# A VHH nanobody against a HicB-family antitoxin from Anaerolineae

The binder covers a mixed surface of the target: β-strands that offer both greasy and acidic side chains, the loops beside them, and one face of a helix with a tryptophan on it. The target is a type II toxin-antitoxin system HicB-family antitoxin from an Anaerolineae bacterium, and the binder is a nanobody. Everything below, structures and outcomes alike, was computed by a model and not measured, so whether any of these designs binds is unknown.

Target sequence: MNNNPQHDLAYYLTLPYTIEVIADEDGGWFVHIPLLEGCMSQGDTWEEVLEMINDAKEGWLWVALKYGHIIPEPSVIEMQALQVE

Starting nanobody sequence: QVQLVESGGGLVQPGGSLRLSCAASGFTFSKYFMGWFRQDPGKEREFVAALAPKEGIAAYADSVKGRFTISRDNAKNTLYLQMNNPKPEDTAVYYCARLSGKYVVPYLVTADYWGQGTQVTVSS

Predicted starting complex, target first:
Amino acid sequence: MNNNPQHDLAYYLTLPYTIEVIADEDGGWFVHIPLLEGCMSQGDTWEEVLEMINDAKEGWLWVALKYGHIIPEPSVIEMQALQVE
Amino acid sequence: QVQLVESGGGLVQPGGSLRLSCAASGFTFSKYFMGWFRQDPGKEREFVAALAPKEGIAAYADSVKGRFTISRDNAKNTLYLQMNNPKPEDTAVYYCARLSGKYVVPYLVTADYWGQGTQVTVSS
Repeated sequence: MNNNPQHDLAYYLTLPYTIEVIADEDGGWFVHIPLLEGCMSQGDTWEEVLEMINDAKEGWLWVALKYGHIIPEPSVIEMQALQVE
Repeated sequence: QVQLVESGGGLVQPGGSLRLSCAASGFTFSKYFMGWFRQDPGKEREFVAALAPKEGIAAYADSVKGRFTISRDNAKNTLYLQMNNPKPEDTAVYYCARLSGKYVVPYLVTADYWGQGTQVTVSS
């Protein structure tokens, strides 16, 4: 069925993918997930852009699982950084 | 009214280069994801590239990565596609598109407005 790793969508949605945030010069926000090439969104408010990038991430991962694309995972260093205790 | 007008198409030799332009009007260009698609006769439109409202953040179809570059000049309301090292397989009508929604995912991206298209022919 899938040529990808043995994990499902739910697994990848738990991973700590870095989100890069850029303030729009006209107000608002542009964001993308560098590790997930082409996964990007924009919004007029922070809340909107967070919703949109989460939707985009789910869509990107769904496409990758459906078509057997390689899904990159955050590095061990990135995962450890989110454990700030 | 939203208008997208492509130009710059034509005949190009393999290994050469060609730059397509898309003049946009009728909307706040700097607020939208923009993209290029292409279509052979009798086939569905194929995603080529998408570009964030800001210059420098783009997505490409695997078939054009490393050869094509999408860019924009928000001050001139113009989208570009630089086609380097074109191949006969790149022969198609190229469409400028304003992408719908607030996010982009390659192969799931959709458009709400299209240009009329410009023909690119790569000689064999």

Residues are numbered sequentially along each chain, not by an antibody scheme.

In the starting model, binder CDR1 and CDR2 lay against the target's strands. Binder F33 packed on F30, M40, S41 and Q42, I57 on F30 and H32, and K54 against D24. CDR3 ran alongside M40 and Q42 through backbone hydrogen bonds from V104 and K102, then reached the helix, where V105 met A56, G59 and W60 and L108 met G59 and V63.

Each variant was compared with the parent sequence, meaning the best design so far. A variant replaced the parent only if it was predicted to be better.

## 1. K54->H

Variant K54->H behaved as a predicted equivalent of the parent sequence, which was kept. The CDR2 lysine had rested against target D24 without a modelled salt bridge. H54 packed on F30 instead, and binder K102 gained a salt bridge with D44. Histidine is aromatic, so a place beside phenylalanine probably suited it well enough to offset leaving D24.

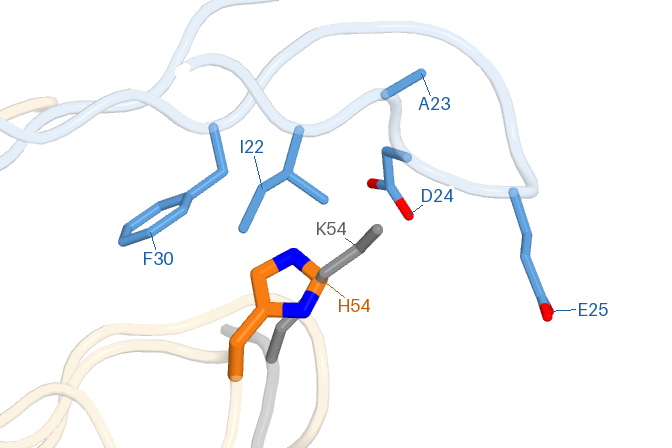
Close-up of K54->H, with the old side chain in gray, the new one in orange, and target residues I22, A23, D24, E25 and F30 in blue. Each close-up shows one of several predicted models, with close polar atoms joined by dashes; a bond that most other predictions lack is treated as absent in the text.

## 2. P53->G with Y103->S

Following P53->G and Y103->S, the modelled complex showed improved binding, and both substitutions were carried forward. In CDR2, P53 had packed on target Q42; G53 made a hydrogen bond to Q42 through its backbone. In CDR3, Y103 had spread over S41, M52, D55 and A56, while S103 kept to S41, with a hydrogen bond there and another to the backbone of M52. A small polar side chain may suit S41 better than a bulky ring, but the two substitutions were not separated here.

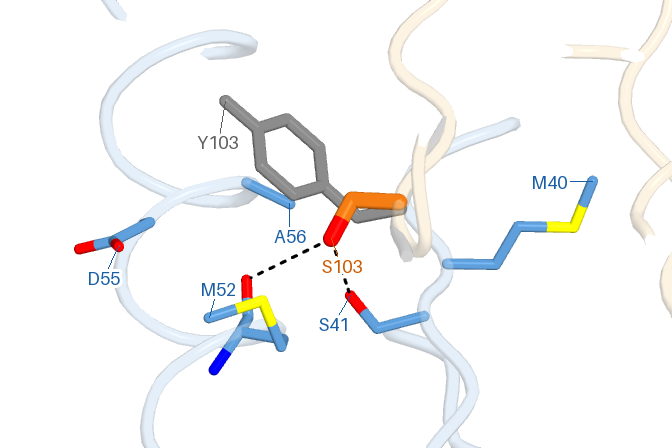
Close-up of Y103->S, with target residues M40, S41, M52, D55 and A56.

## 3. F33->Y with S103->R

With F33->Y and S103->R introduced together, the prediction was looser binding, and the parent sequence stayed. F33 had packed on target M40, S41 and Q42, and S103 had bonded to S41 and to the backbone of M52. The model placed neither new side chain with confidence, so the contacts cannot explain the loss. Arginine's size and charge may have been awkward where a serine had fitted, but the tyrosine could equally have contributed.

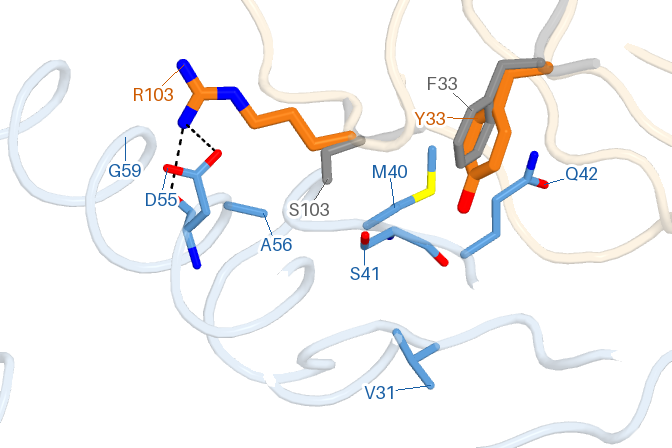
Close-up of F33->Y and S103->R, with target residues V31, M40, S41, Q42, D55, A56 and G59.

## 4. V105->S

Variant V105->S behaved as a compromised binder in the model and was not adopted. V105, in CDR3, had packed on A56 and W60 of the target's helix. S105 still touched W60 but lost A56, and a new contact between binder K65 and target E37 did not make up for it. The likely reason is that serine is smaller and more polar, a poor match for a greasy patch.

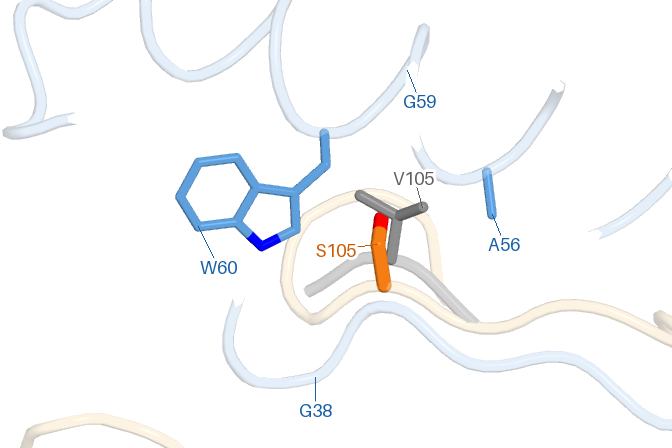
Close-up of V105->S, with target residues G38, A56, G59 and W60.

## 5. L108->N

Following L108->N, the complex showed impaired predicted binding, and the parent sequence was kept. L108 sits late in CDR3 and had packed on target G59 and V63, further along the same helix. N108 held no steady contact with the target. A polar amide probably gains little beside a valine.

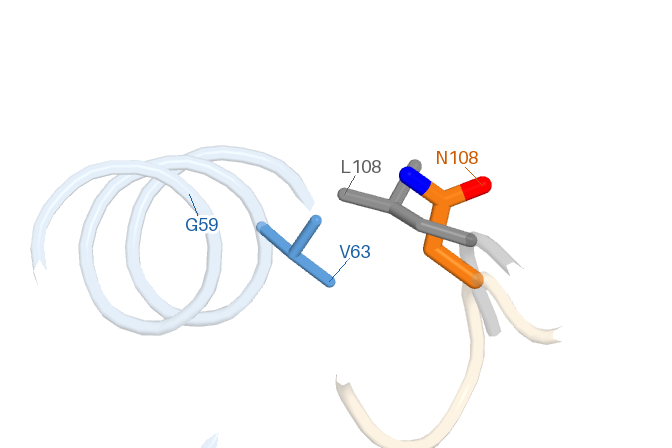
Close-up of L108->N, with target residues G59 and V63.

## 6. A50->D with P106->G

Introducing A50->D and P106->G gave looser binding by prediction, so neither was kept. A50, in CDR2, had only grazed target M40, and D50 did no more. In CDR3, P106 had packed on G38, whereas G106 formed a backbone-to-backbone hydrogen bond with it. These contacts do not account for the loss. An acid next to methionine is a plausible cost, but the pair was not split.

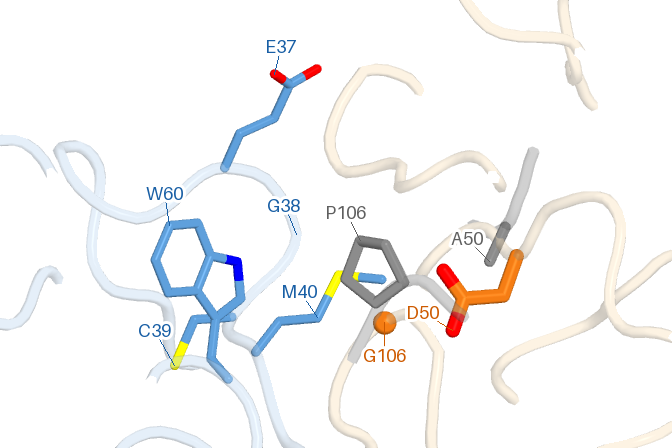
Close-up of P106->G and A50->D, with target residues E37, G38, C39, M40 and W60.

## 7. G53->Q with V104->Y

Variant G53->Q with V104->Y behaved as a compromised binder in the prediction, and the parent sequence stayed. Q53 hydrogen-bonded to target Q42, as the backbone of G53 had done. Y104 kept the backbone pairing and packing of V104 at M40 and added G38. Binder F33 and K102 gained contacts too, while K54 lost F30 and A59 lost G38. On balance the contacts do not explain the result, and neither substitution can be singled out.

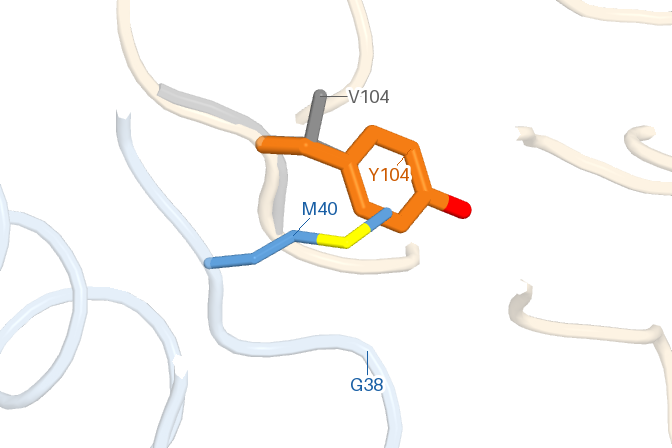
Close-up of V104->Y, with target residues G38 and M40.

## 8. L108->G

Following L108->G, the modelled complex showed impaired binding, and the substitution was dropped. The leucine's packing on target G59 and V63 disappeared, leaving no steady contact at this position. Binder P106 picked up W60, but K54 let go of F30. Glycine has no side chain to fill the space, which probably explains the loss.

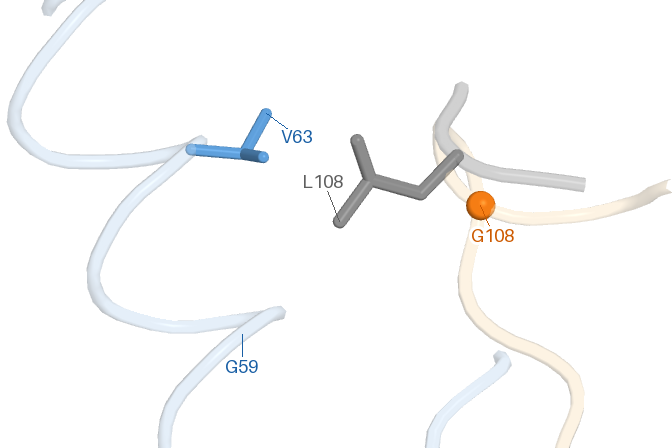
Close-up of L108->G, with target residues G59 and V63.

## 9. G53->V

With G53->V introduced, the prediction was steady binding, about level with the parent sequence, which was retained. The backbone hydrogen bond from G53 to target Q42 was lost, and V53 merely grazed that residue. Elsewhere, binder F33 regained F30 and K54 formed a salt bridge with D24. The gains and the loss may simply have cancelled.

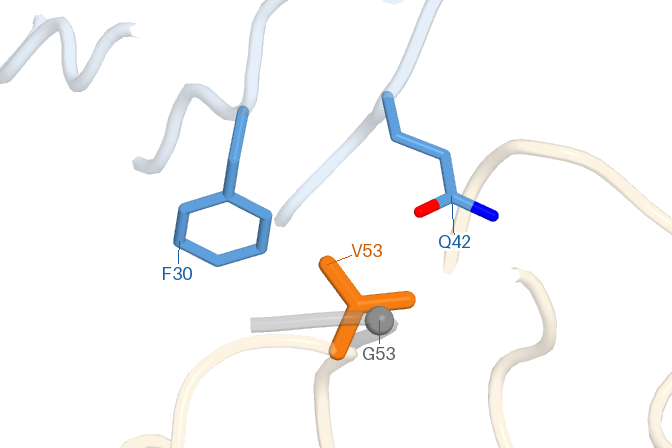
Close-up of G53->V, with target residues F30 and Q42.

## 10. I57->V

Variant I57->V behaved as a far better binder in the prediction, and V57 was carried forward. I57, in CDR2, had packed on target I22, F30, H32 and M40; V57 kept all but I22. Around it, F33 regained F30, and K54 exchanged its packing on F30 for salt bridges with D24 and D26, while G53 lost its hydrogen bond to Q42. Valine is one carbon shorter than isoleucine, which may have left K54 freer to meet the acids.

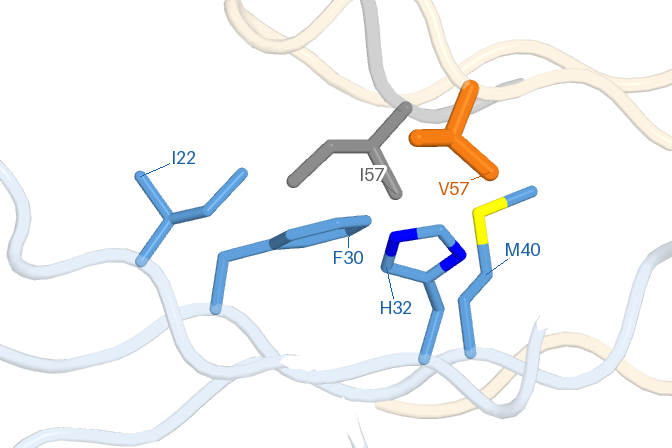
Close-up of I57->V, with target residues I22, F30, H32 and M40.

## 11. L108->G, on the new parent

Following L108->G, now alongside V57, the complex showed far weaker predicted binding, and L108 stayed. The packing on target G59 and V63 was lost again, as was binder A59's contact with G38. K102 gained G43, and binder E55 no longer sat close to the like-charged D24, but neither change rescued the design. Missing greasy bulk is again the likeliest cause.

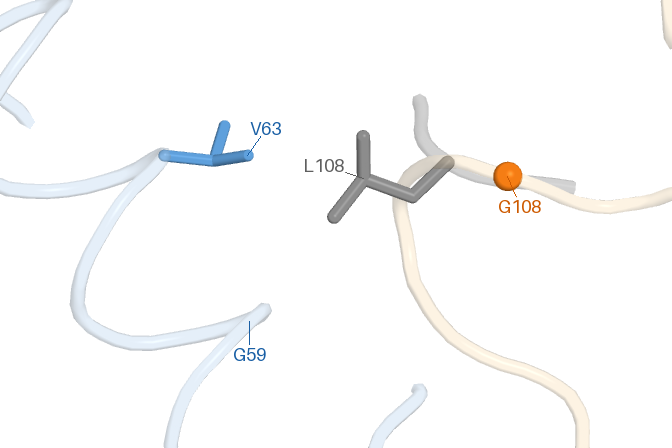
Close-up of L108->G on the later parent sequence, with target residues G59 and V63.

## 12. F33->T

With F33->T introduced, the prediction was much looser binding, and F33 was kept. The CDR1 phenylalanine had packed on target F30, S41 and Q42. T33 only brushed F30, M40 and Q42. Threonine lacks the broad aromatic face that probably covered this part of the strands.

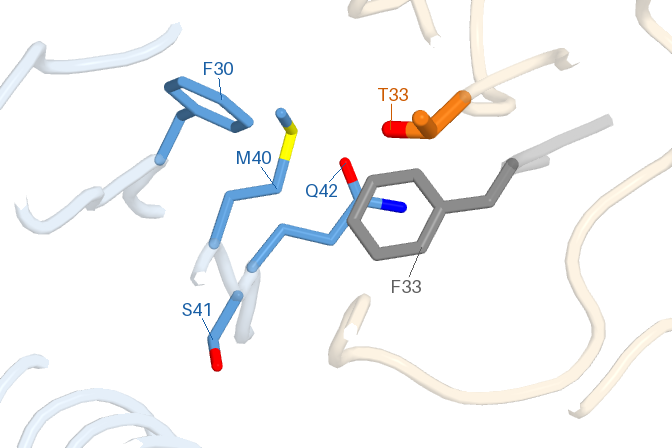
Close-up of F33->T, with target residues F30, M40, S41 and Q42.

## 13. K54->M

Variant K54->M behaved as a severely compromised binder in the model, and the lysine stayed. By this stage K54 held salt bridges with target D24 and D26. M54 packed on I22 and F30 instead, and E55 moved out of D24's range. Methionine is about as long as lysine but carries no charge, so losing the pairing with the acids is the likely cost.

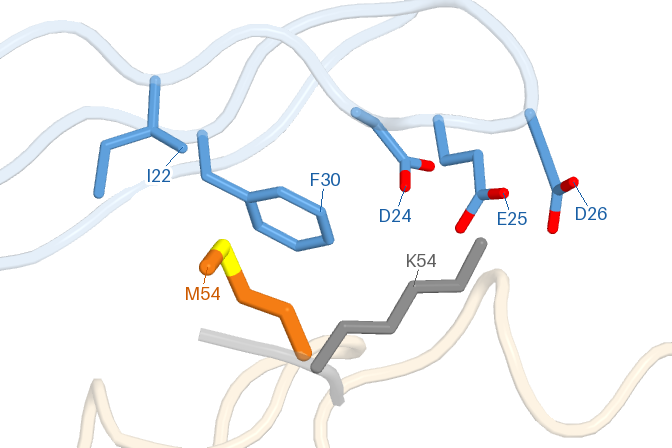
Close-up of K54->M, with target residues I22, D24, E25, D26 and F30.

## 14. A59->F

Following A59->F, the complex showed severely impaired predicted binding, and A59 was retained. This CDR2 alanine had packed on target G38. F59 kept that contact and added E37, yet binder K54 lost its salt bridge with D26. The large ring may have crowded a place that suits a small side chain.

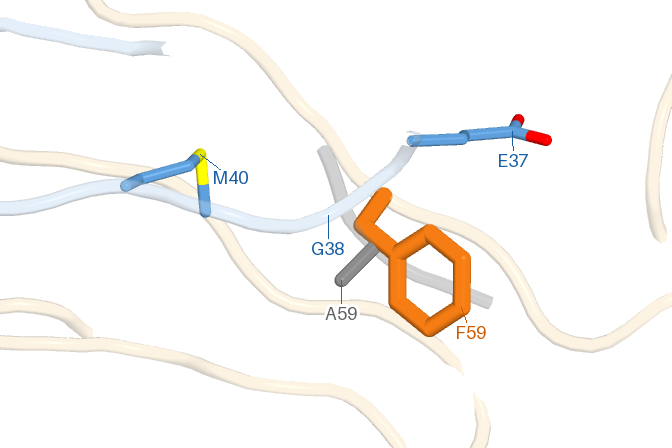
Close-up of A59->F, with target residues E37, G38 and M40.

## 15. K102->N with P106->S

Introducing K102->N and P106->S together gave looser binding by prediction, and the parent sequence stayed. N102 kept the backbone pairing with target Q42 and the packing on M52 but lost lysine's salt bridge with E48. S106 kept W60 and exchanged packing on G38 for a backbone hydrogen bond. F33 and A52 also lost F30, and K54 lost D26. The missing positive charge may have mattered, though the pair was not separated.

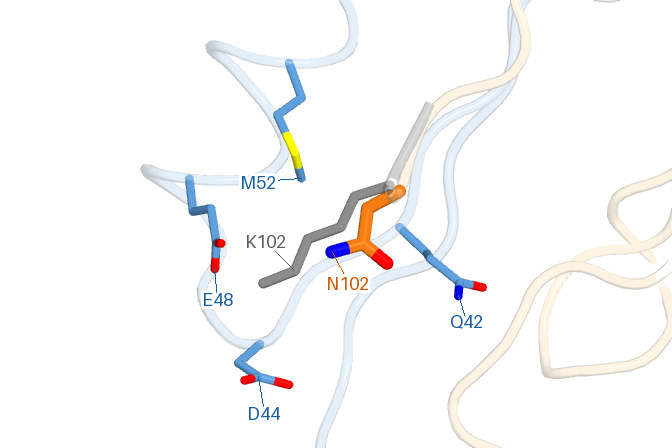
Close-up of K102->N, with target residues Q42, D44, E48 and M52.

## 16. E55->W with V105->K

Variant E55->W with V105->K behaved as a far poorer binder in the prediction, and neither substitution was kept. In CDR2, W55 packed on target I22, D24 and F30, removing a negative charge that had sat near D24. In CDR3, K105 formed a salt bridge with D55 but gave up W60. Losing greasy contact at 105 may have hurt, but the tryptophan's share is unknown.

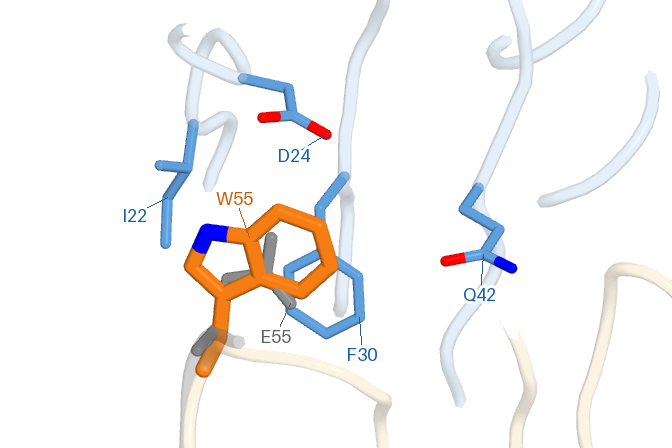
Close-up of E55->W, with target residues I22, D24, F30 and Q42.

## 17. F29->S with V57->I

Following F29->S and V57->I, the complex showed far weaker predicted binding, and the parent sequence stayed. Position 29, in CDR1, had no steady contact with the target before or after. I57 regained I22 but lost F30, while F33 also lost F30 and K54 lost its salt bridge with D24. The longer isoleucine may again have disturbed its neighbors, although F29->S could have contributed.

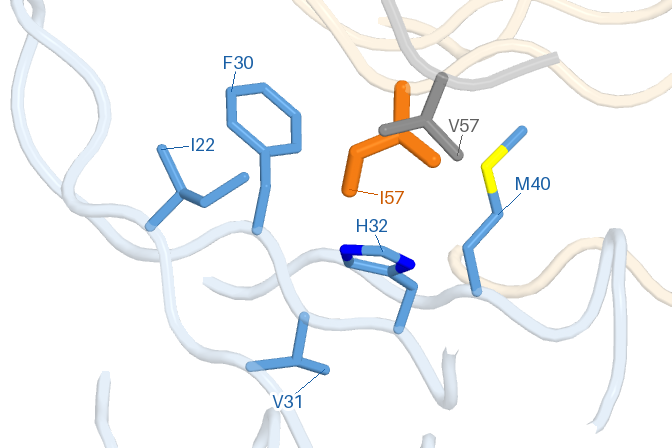
Close-up of V57->I, with target residues I22, F30, V31, H32 and M40.

## 18. G53->P

With G53->P introduced, the prediction was tighter binding, and P53 was carried forward, restoring the starting residue at this position. G53 had no steady contact in this parent, and P53 only skimmed target Q42, so the contacts do not explain the gain. Proline is stiffer than glycine and may have steadied the loop.

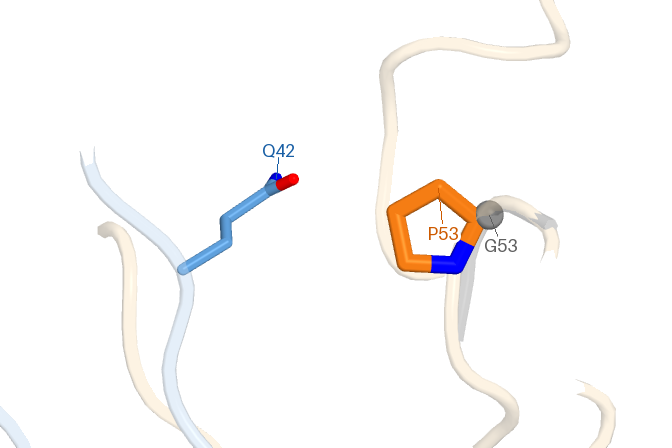
Close-up of G53->P, with target residue Q42.

## 19. P106->K

Variant P106->K behaved as a predicted equivalent of the parent sequence, which was left unchanged. P106 had packed on target G38 and W60. K106 dropped W60 but formed a salt bridge with E37 and a backbone hydrogen bond with G38. Binder A59 and L108 meanwhile lost contacts with G38 and G59. The new charge pairing probably offset those losses.

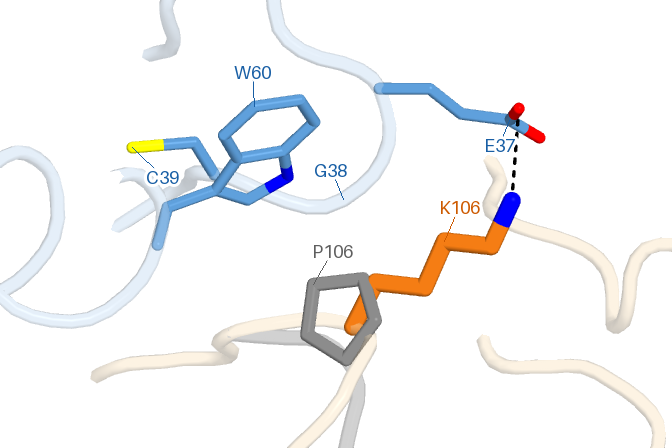
Close-up of P106->K, with target residues E37, G38, C39 and W60.

## The final design

The best design was the parent sequence left after G53->P. It was predicted to be far better than the start, from which it differs only by I57->V and Y103->S.

Final nanobody sequence: QVQLVESGGGLVQPGGSLRLSCAASGFTFSKYFMGWFRQDPGKEREFVAALAPKEGVAAYADSVKGRFTISRDNAKNTLYLQMNNPKPEDTAVYYCARLSGKSVVPYLVTADYWGQGTQVTVSS

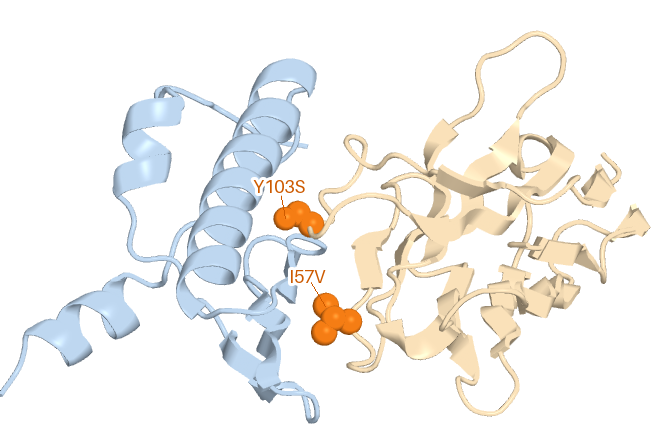
The whole final complex, with the target in pale blue, the binder in pale orange, and the side chains that differ from the start as orange spheres.

## What this target wants from a binder

The predictions favor a greasy core flanked by positive charge. On the strands, position 33 calls for a broad aromatic: phenylalanine served and threonine failed badly, while tyrosine was tried only beside another substitution. Position 57 favors valine over isoleucine, a small trim with a large predicted effect.

Against the helix, L108 should stay greasy, since asparagine and glycine both cost binding. V105 should too: serine was worse alone, and lysine was worse in company.

The target's acidic stretch, D24 to D26, favors lysine at 54. Histidine was tolerated in the starting design, where no salt bridge had formed, but uncharged methionine was costly once one had. K102 faces D44 and E48 in the final model, so a positive charge looks sensible there, though its loss was tested only as part of a pair.

Small residues appear to suit two places. A59 should not become a large aromatic. S103 fits beside S41, but it arrived together with P53->G, so its own benefit is unproven. At position 53, proline was predicted to be better than glycine in the later parent, and valine matched glycine in an earlier one. Position 106 looks more forgiving, since lysine there matched proline.

The predictions advise against polar or missing side chains facing the helix, bulk at 59, and loss of charge at 54. They also caution against counting contacts: several variants gained new ones and were still predicted to bind less well.